Biochemist: What surface does this antibody Fv cover on its target, a SAM domain-containing protein from Neopterygii?

The target sequence is: MSLPKRVSLWTVVDVFDWVKEQYPNQKSVLQVAIFKHDISGRALLRMGEHQLERMGVEVEHLQEILLDILLLRVQEELENLNDIFSECFSS

The starting Fv is: VH: QVQLVQSGAEVKKPGASVKVSCKGSGYTLSTHFIHWVRQAPGQRLEWIGEILHVLDLEKYNQKFKGRVTLTVDISASTAYMELSSLRSEDTAVYYCARFESDIFDDTFYSIWGQGTLVTVSS VL: DVVMTQSPLSLPVTPGEPASISCRSSQSVDDYSGDNILNWYLQKPGQSPQLLIYGVSNRASGVPDRFSGSGSGTDFTLKISRVEAEDVGVYYCMQSTPDSITFGQGTKVEIK

The two are predicted to dock like this:
Amino acid sequence: MSLPKRVSLWTVVDVFDWVKEQYPNQKSVLQVAIFKHDISGRALLRMGEHQLERMGVEVEHLQEILLDILLLRVQEELENLNDIFSECFSS
Amino acid sequence: QVQLVQSGAEVKKPGASVKVSCKGSGYTLSTHFIHWVRQAPGQRLEWIGEILHVLDLEKYNQKFKGRVTLTVDISASTAYMELSSLRSEDTAVYYCARFESDIFDDTFYSIWGQGTLVTVSS
Amino acid sequence: DVVMTQSPLSLPVTPGEPASISCRSSQSVDDYSGDNILNWYLQKPGQSPQLLIYGVSNRASGVPDRFSGSGSGTDFTLKISRVEAEDVGVYYCMQSTPDSITFGQGTKVEIK
């Protein structure tokens, strides 16, 4: 993965671009909801089932999207660990 | 906090057009719905339409279809509502507004411009 | 289009007494889809509308607890437990769907 930008630093437009790539055949409801609710990367990392339901995500897609958000959280934590290891071993 | 500041009152003749401006944060205007609502004297609030510039989405109340155009100029941080073929019954106060919610704590806010009086008289 | 019908259209009240405003929609309003389904606004003379109640029953920030909203389906109510002089103005219910926003006719509340 090419990662010039951490998920926690994603703007609303960055989140929209991710949604477009990840769910290219999704209905525009999710895309509109990202802007309607101002969902930045920090907001995306906090989202759970309740928030996705309020965004209009249908039940059959909830688990897929929740898993993808979990993977983004894991990615963010791995970046944190890499920073810690780099600082510890560079000195 | 976003504030919406509208252009001043206008007096127009029947058949003319009017373009009302709504100045706010340019980034916010393009990535949020901007709604337009009007209120004729002594009458109810009437939704005109909405625009989400970043997705090129525009929806119009069918009553105004063909006469109203909504646009956003990002460089001027301004949204516009243009209403053509004006009639005396178009005399009203025109508002721009944002309707937003916080998905995490269920709070909702609405932000309204101060209103622009458009008078159509022969 | 969803038609919103308010009653009464004029409501003279005595200060300190309760007031109740009804709003009926021509189609069911979905309570589960979000915060913008059924809202109540107050428009004081010469001012822009200000939000009172959102999502049927939630008070907006800074709104006194004498205001309450209730209802479901097609029937909704705004109540003022004890009307004060500052509460005069026109009250509107508002609904939104993905395709449109509509307002009730307004209820003019005034001190008699």

Structural biologist: A mostly helical one. Numbering sequentially along each chain, heavy-chain CDR-H1 and CDR-H2 cover a hydrophobic patch around target F16, V32 and F35. CDR-H3 lies against target H37, M47, Q51 and M55, while heavy-chain D106 and light-chain D35 form salt bridges with target R54. The structures and all effects on binding come from computation rather than measurement.

Biochemist: Taking that as the working design, what does heavy-chain L55->Q do?

Structural biologist: It is predicted to diminish binding. This CDR-H2 leucine nestles against target F16, Q31, V32 and F35. The mutant cannot be placed reliably, but a polar amide probably suits that greasy patch poorly.

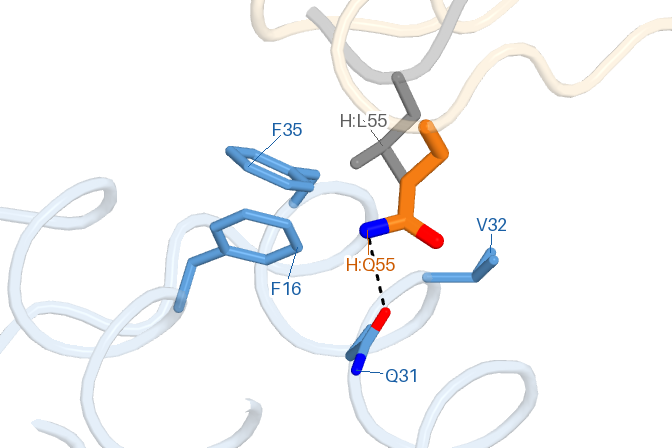
Heavy-chain L55->Q, with the old side chain gray, the new one orange, and target F16, Q31, V32 and F35 blue. These views use one predicted model apiece and draw its polar contacts as dashes; the text goes by what most predictions agree on, which may be fewer bonds.

Biochemist: And heavy-chain L55->W?

Structural biologist: That is also expected to reduce affinity, again without a trustworthy binding geometry. Tryptophan is hydrophobic but much bulkier than leucine, so shape may matter here too.

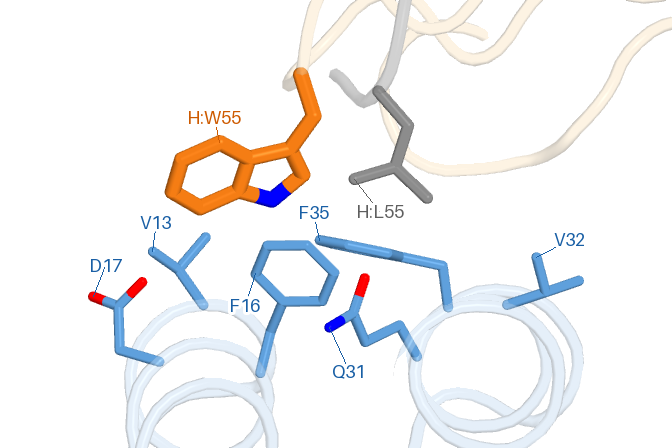
Heavy-chain L55->W beside target V13, F16, D17, Q31, V32 and F35.

Biochemist: What about heavy-chain V54->W/I103->W?

Structural biologist: The predicted effect is neutral. In CDR-H2, V54 touches target F35, and tryptophan extends that reach to V13 and F16. In CDR-H3, W103 keeps isoleucine's packing against target H37, Q51, R54 and M55, but trades a backbone hydrogen bond to R54 for a hydrogen bond to H37. Gains and losses may cancel, and neither mutation is kept.

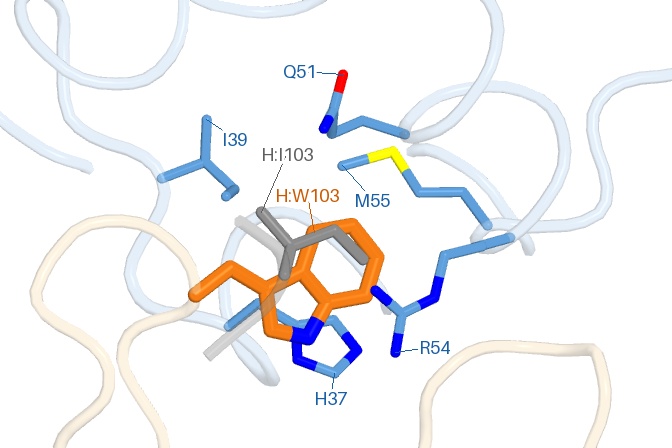
Heavy-chain I103->W among target H37, I39, Q51, R54 and M55.

Biochemist: How does heavy-chain I103->P/D106->G fare?

Structural biologist: Affinity is expected to stay about level. Proline retains the backbone hydrogen bond to target R54 and the contacts with H37 and M55, while its other packing moves from Q51 and R54 to I39 and M47. Glycine gives up the salt bridge to target R54, and heavy-chain S101 gains a backbone hydrogen bond to target H37. The working design stays as it is.

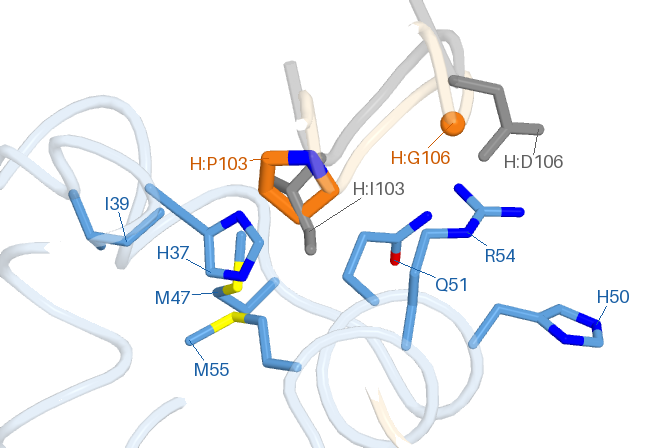
Heavy-chain I103->P/D106->G with target H37, I39, M47, H50, Q51, R54 and M55.

Biochemist: And heavy-chain I103->H?

Structural biologist: It is predicted to diminish binding sharply. No dependable pose emerges, so I can only infer that a polar imidazole replaces isoleucine poorly between target H37 and M55. Size alone seems an unlikely cause, since the mutant carrying tryptophan there holds level.

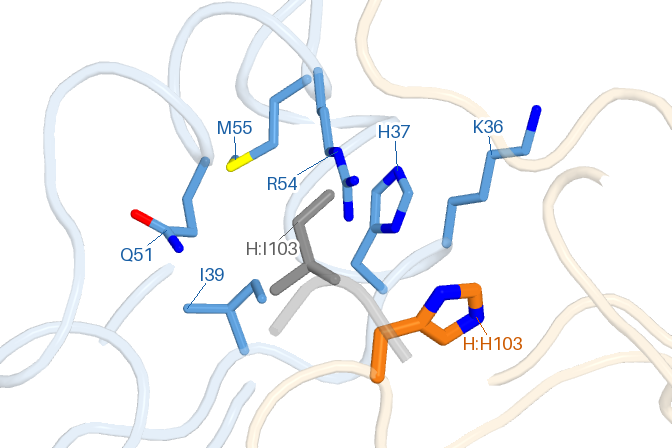
Heavy-chain I103->H near target K36, H37, I39, Q51, R54 and M55.

Biochemist: What comes of heavy-chain F33->Q/V54->I?

Structural biologist: Predicted binding is essentially unchanged. In CDR-H1, glutamine loses most of phenylalanine's contact with target V32, but heavy-chain L52 picks up that residue, perhaps compensating. Isoleucine rests on target F35 as valine does. The pair is not carried forward.

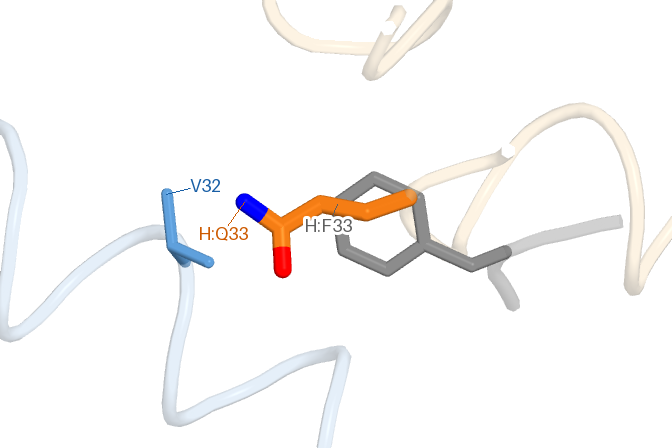
Heavy-chain F33->Q next to target V32.

Biochemist: And heavy-chain H32->I/I103->K?

Structural biologist: The predicted effect is negative. H32, in CDR-H1, only grazes target D38, and its replacement makes no lasting contact. Lysine keeps only the packing on target H37 and brings its positive charge near R54. The pose shifts, with heavy-chain L57 meeting target V32. Repulsion is a plausible cause, though the two mutations are not separated.

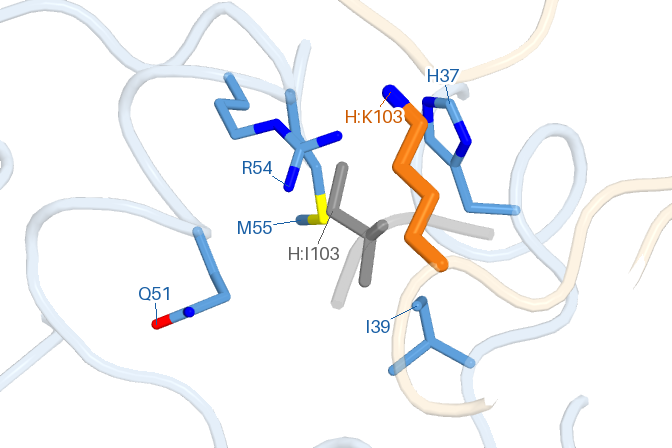
Heavy-chain I103->K with target H37, I39, Q51, R54 and M55.

Biochemist: What happens with heavy-chain L55->F/I103->N?

Structural biologist: The pair is expected to reduce affinity greatly. Two well-packed aliphatic residues change at once, one to a rigid ring and the other to a small amide. Without a credible model of this complex, I cannot divide the loss between them.

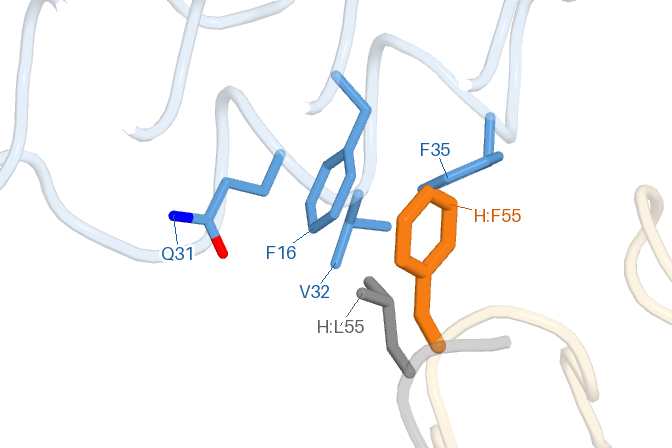
Heavy-chain L55->F, laid onto the working design's pose, with target F16, Q31, V32 and F35.

Biochemist: And heavy-chain Y27->T/I103->K?

Structural biologist: This mutant is predicted to diminish binding. Y27, in CDR-H1, has no stable contact with the target to lose, and the mutant's placement is uncertain. Both mutants carrying this lysine fall behind, which suggests, without isolating it, that positive charge is unwelcome near target R54.

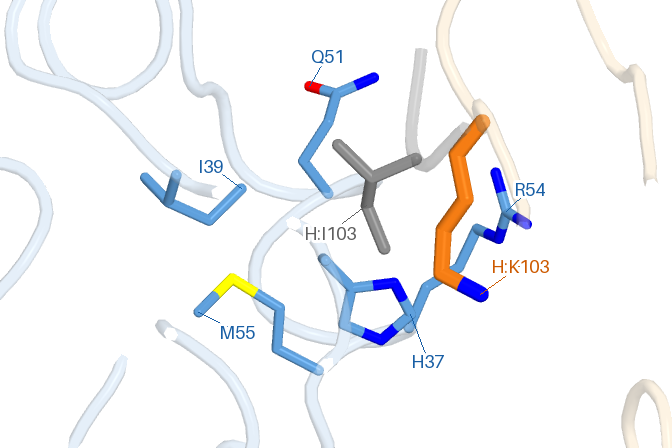
Heavy-chain I103->K, superimposed on the working design's pose, with target H37, I39, Q51, R54 and M55.

Biochemist: What does heavy-chain D106->G do alone?

Structural biologist: It is predicted to boost binding, and this becomes the working design. The salt bridge to target R54 disappears, but heavy-chain S101 gains a backbone hydrogen bond to target H37, and heavy-chain I103 reaches target I39. Glycine may let CDR-H3 settle in a way that outweighs the lost charge pair. Since the earlier pairing with heavy-chain I103->P is neutral, proline appears to offset the benefit in that setting.

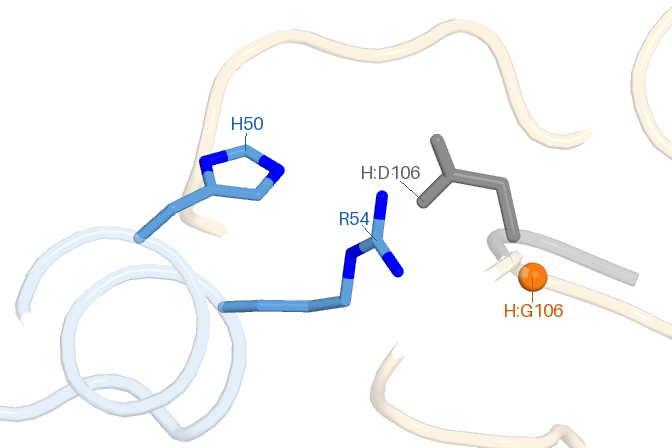
Heavy-chain D106->G near target H50 and R54.

Biochemist: What about its neighbour, heavy-chain D105->Q?

Structural biologist: The predicted effect is strongly negative. Aspartate and glutamine both merely brush target R54. Heavy-chain I103 loses target I39, while heavy-chain S101 gains packing on target K36 and H37, and light-chain S33 hydrogen-bonds to target H50. These contacts do not explain so large a drop.

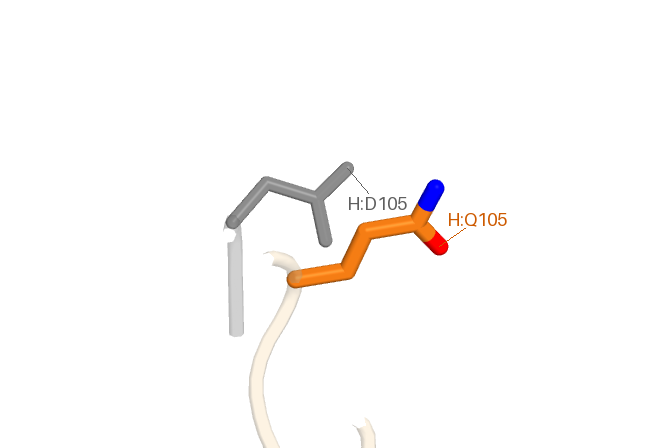
Heavy-chain D105->Q, with no target residue close enough to be drawn.

Biochemist: How about heavy-chain F33->L/L52->F?

Structural biologist: It is expected to reduce affinity substantially. The new leucine meets target K36 instead of V32, and the new phenylalanine adds K36 to the existing F35 contact. Heavy-chain T31 loses target F35, and heavy-chain L55 loses target Q31. The fit over the hydrophobic patch seems disturbed, and new links to target R54, from the heavy-chain F104 backbone and light-chain D31, apparently cannot compensate.

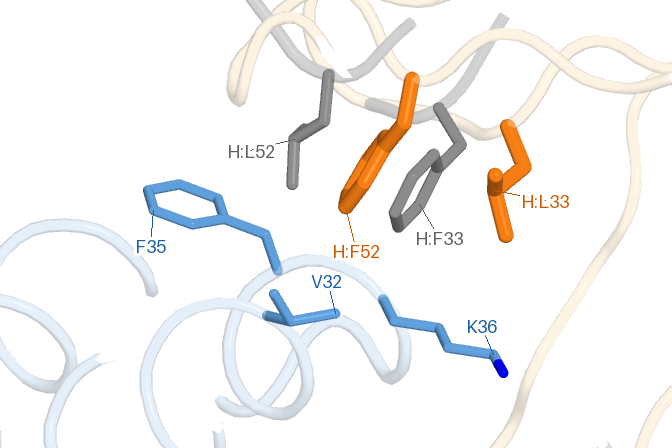
Heavy-chain F33->L/L52->F against target V32, F35 and K36.

Biochemist: And heavy-chain L57->I/E100->Q?

Structural biologist: That pair is expected to enhance affinity, and both mutations join the working design. In CDR-H2, either residue at position 57 only skims target V32. In CDR-H3, E100 sits near the equally negative target D38, whereas neutral glutamine hydrogen-bonds to it. Relief of repulsion is the likelier explanation, although neither mutation is assessed alone.

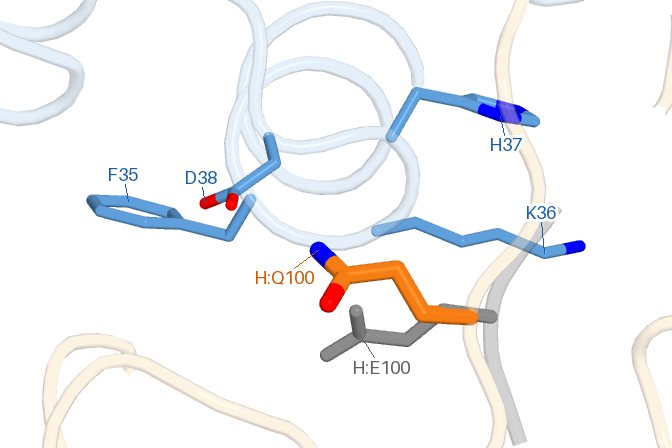
Heavy-chain E100->Q with target F35, K36, H37 and D38.

Biochemist: What of heavy-chain I103->P/light-chain G34->L?

Structural biologist: The predicted effect is positive, so both are kept. In CDR-L1, glycine has no consistent contact, but leucine lies against target H37 and R54 and forms a backbone-to-backbone hydrogen bond with R54. Proline releases target R54 and adds M47, keeping H37, I39, Q51 and M55. Light-chain Y32 leaves target M55 to hydrogen-bond with H50 and E53, while heavy-chain Q100 and S101 lose hydrogen bonds to target D38 and H37, respectively. The light chain may be taking over the hold on target R54, but neither mutation can claim the gain alone.

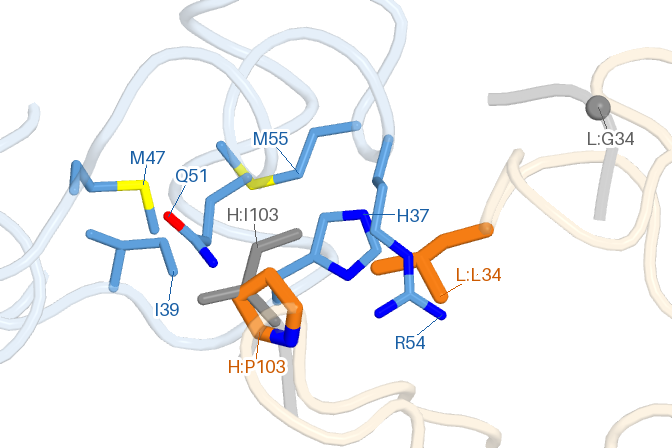
Heavy-chain I103->P/light-chain G34->L among target H37, I39, M47, Q51, R54 and M55.

Biochemist: And light-chain S33->R?

Structural biologist: Expected affinity hardly moves. The CDR-L1 serine makes only glancing contact with target R54. Arginine hydrogen-bonds to the backbone of target E53, but light-chain D35 loses the salt bridge it now makes with target K36. That may be an even trade, and serine stays.

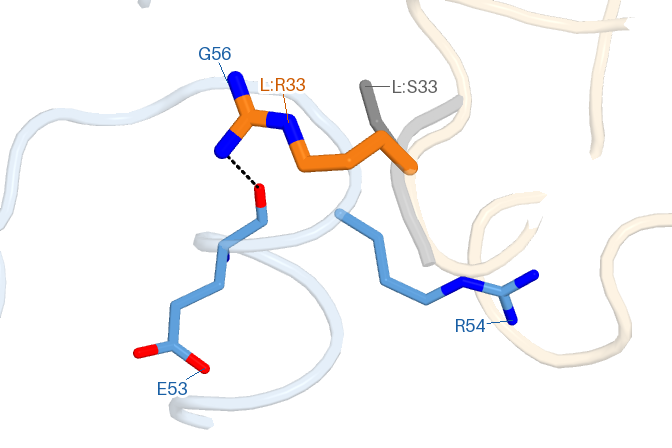
Light-chain S33->R beside target E53, R54 and G56.

Biochemist: Which design ranks highest overall?

Structural biologist: The one carrying heavy-chain L57->I/E100->Q/I103->P/D106->G and light-chain G34->L. Together these are predicted to boost binding greatly over the start, with moderate confidence in the modelled interface.

Its sequence is: VH: QVQLVQSGAEVKKPGASVKVSCKGSGYTLSTHFIHWVRQAPGQRLEWIGEILHVLDIEKYNQKFKGRVTLTVDISASTAYMELSSLRSEDTAVYYCARFQSDPFDGTFYSIWGQGTLVTVSS VL: DVVMTQSPLSLPVTPGEPASISCRSSQSVDDYSLDNILNWYLQKPGQSPQLLIYGVSNRASGVPDRFSGSGSGTDFTLKISRVEAEDVGVYYCMQSTPDSITFGQGTKVEIK

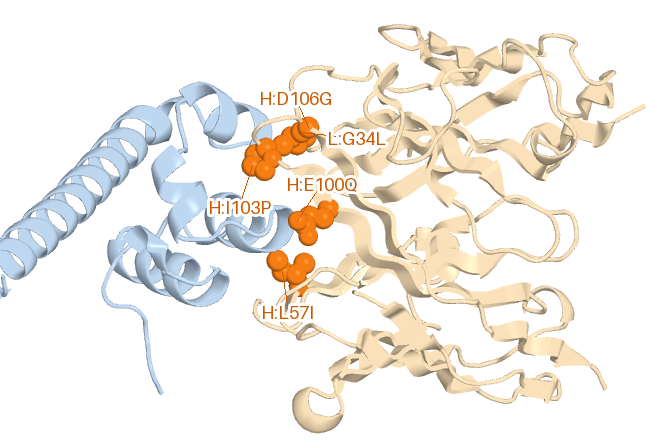
The whole final complex, with the target pale blue, the binder pale orange and the side chains that differ from the start as orange spheres.

Biochemist: So what does this target want from a binder?

Structural biologist: The predictions favor close hydrophobic packing in two places. Around target F16, V32 and F35, they prefer leucine at heavy-chain 55, supported by heavy-chain T31, F33, L52 and V54. Around target H37, I39, M47 and M55, they favor a nonpolar residue at heavy-chain 103, either isoleucine or, alongside light-chain L34, proline. Next to it, the aromatic heavy-chain F104 covers target A43, R46, M47 and Q51.

Around those patches, they favor glycine at heavy-chain 106 over a salt-bridging aspartate, and probably a neutral amide at heavy-chain 100, facing target D38. In the top design, light-chain Y32 and L34 hold target R54 through packing and backbone hydrogen bonds, while light-chain D35 pairs with target K36.

On the heavy chain, the predictions argue against glutamine or tryptophan at 55, histidine and probably lysine at 103, and the F33->L/L52->F swap. They also favor keeping heavy-chain D105, despite how little of the target it touches.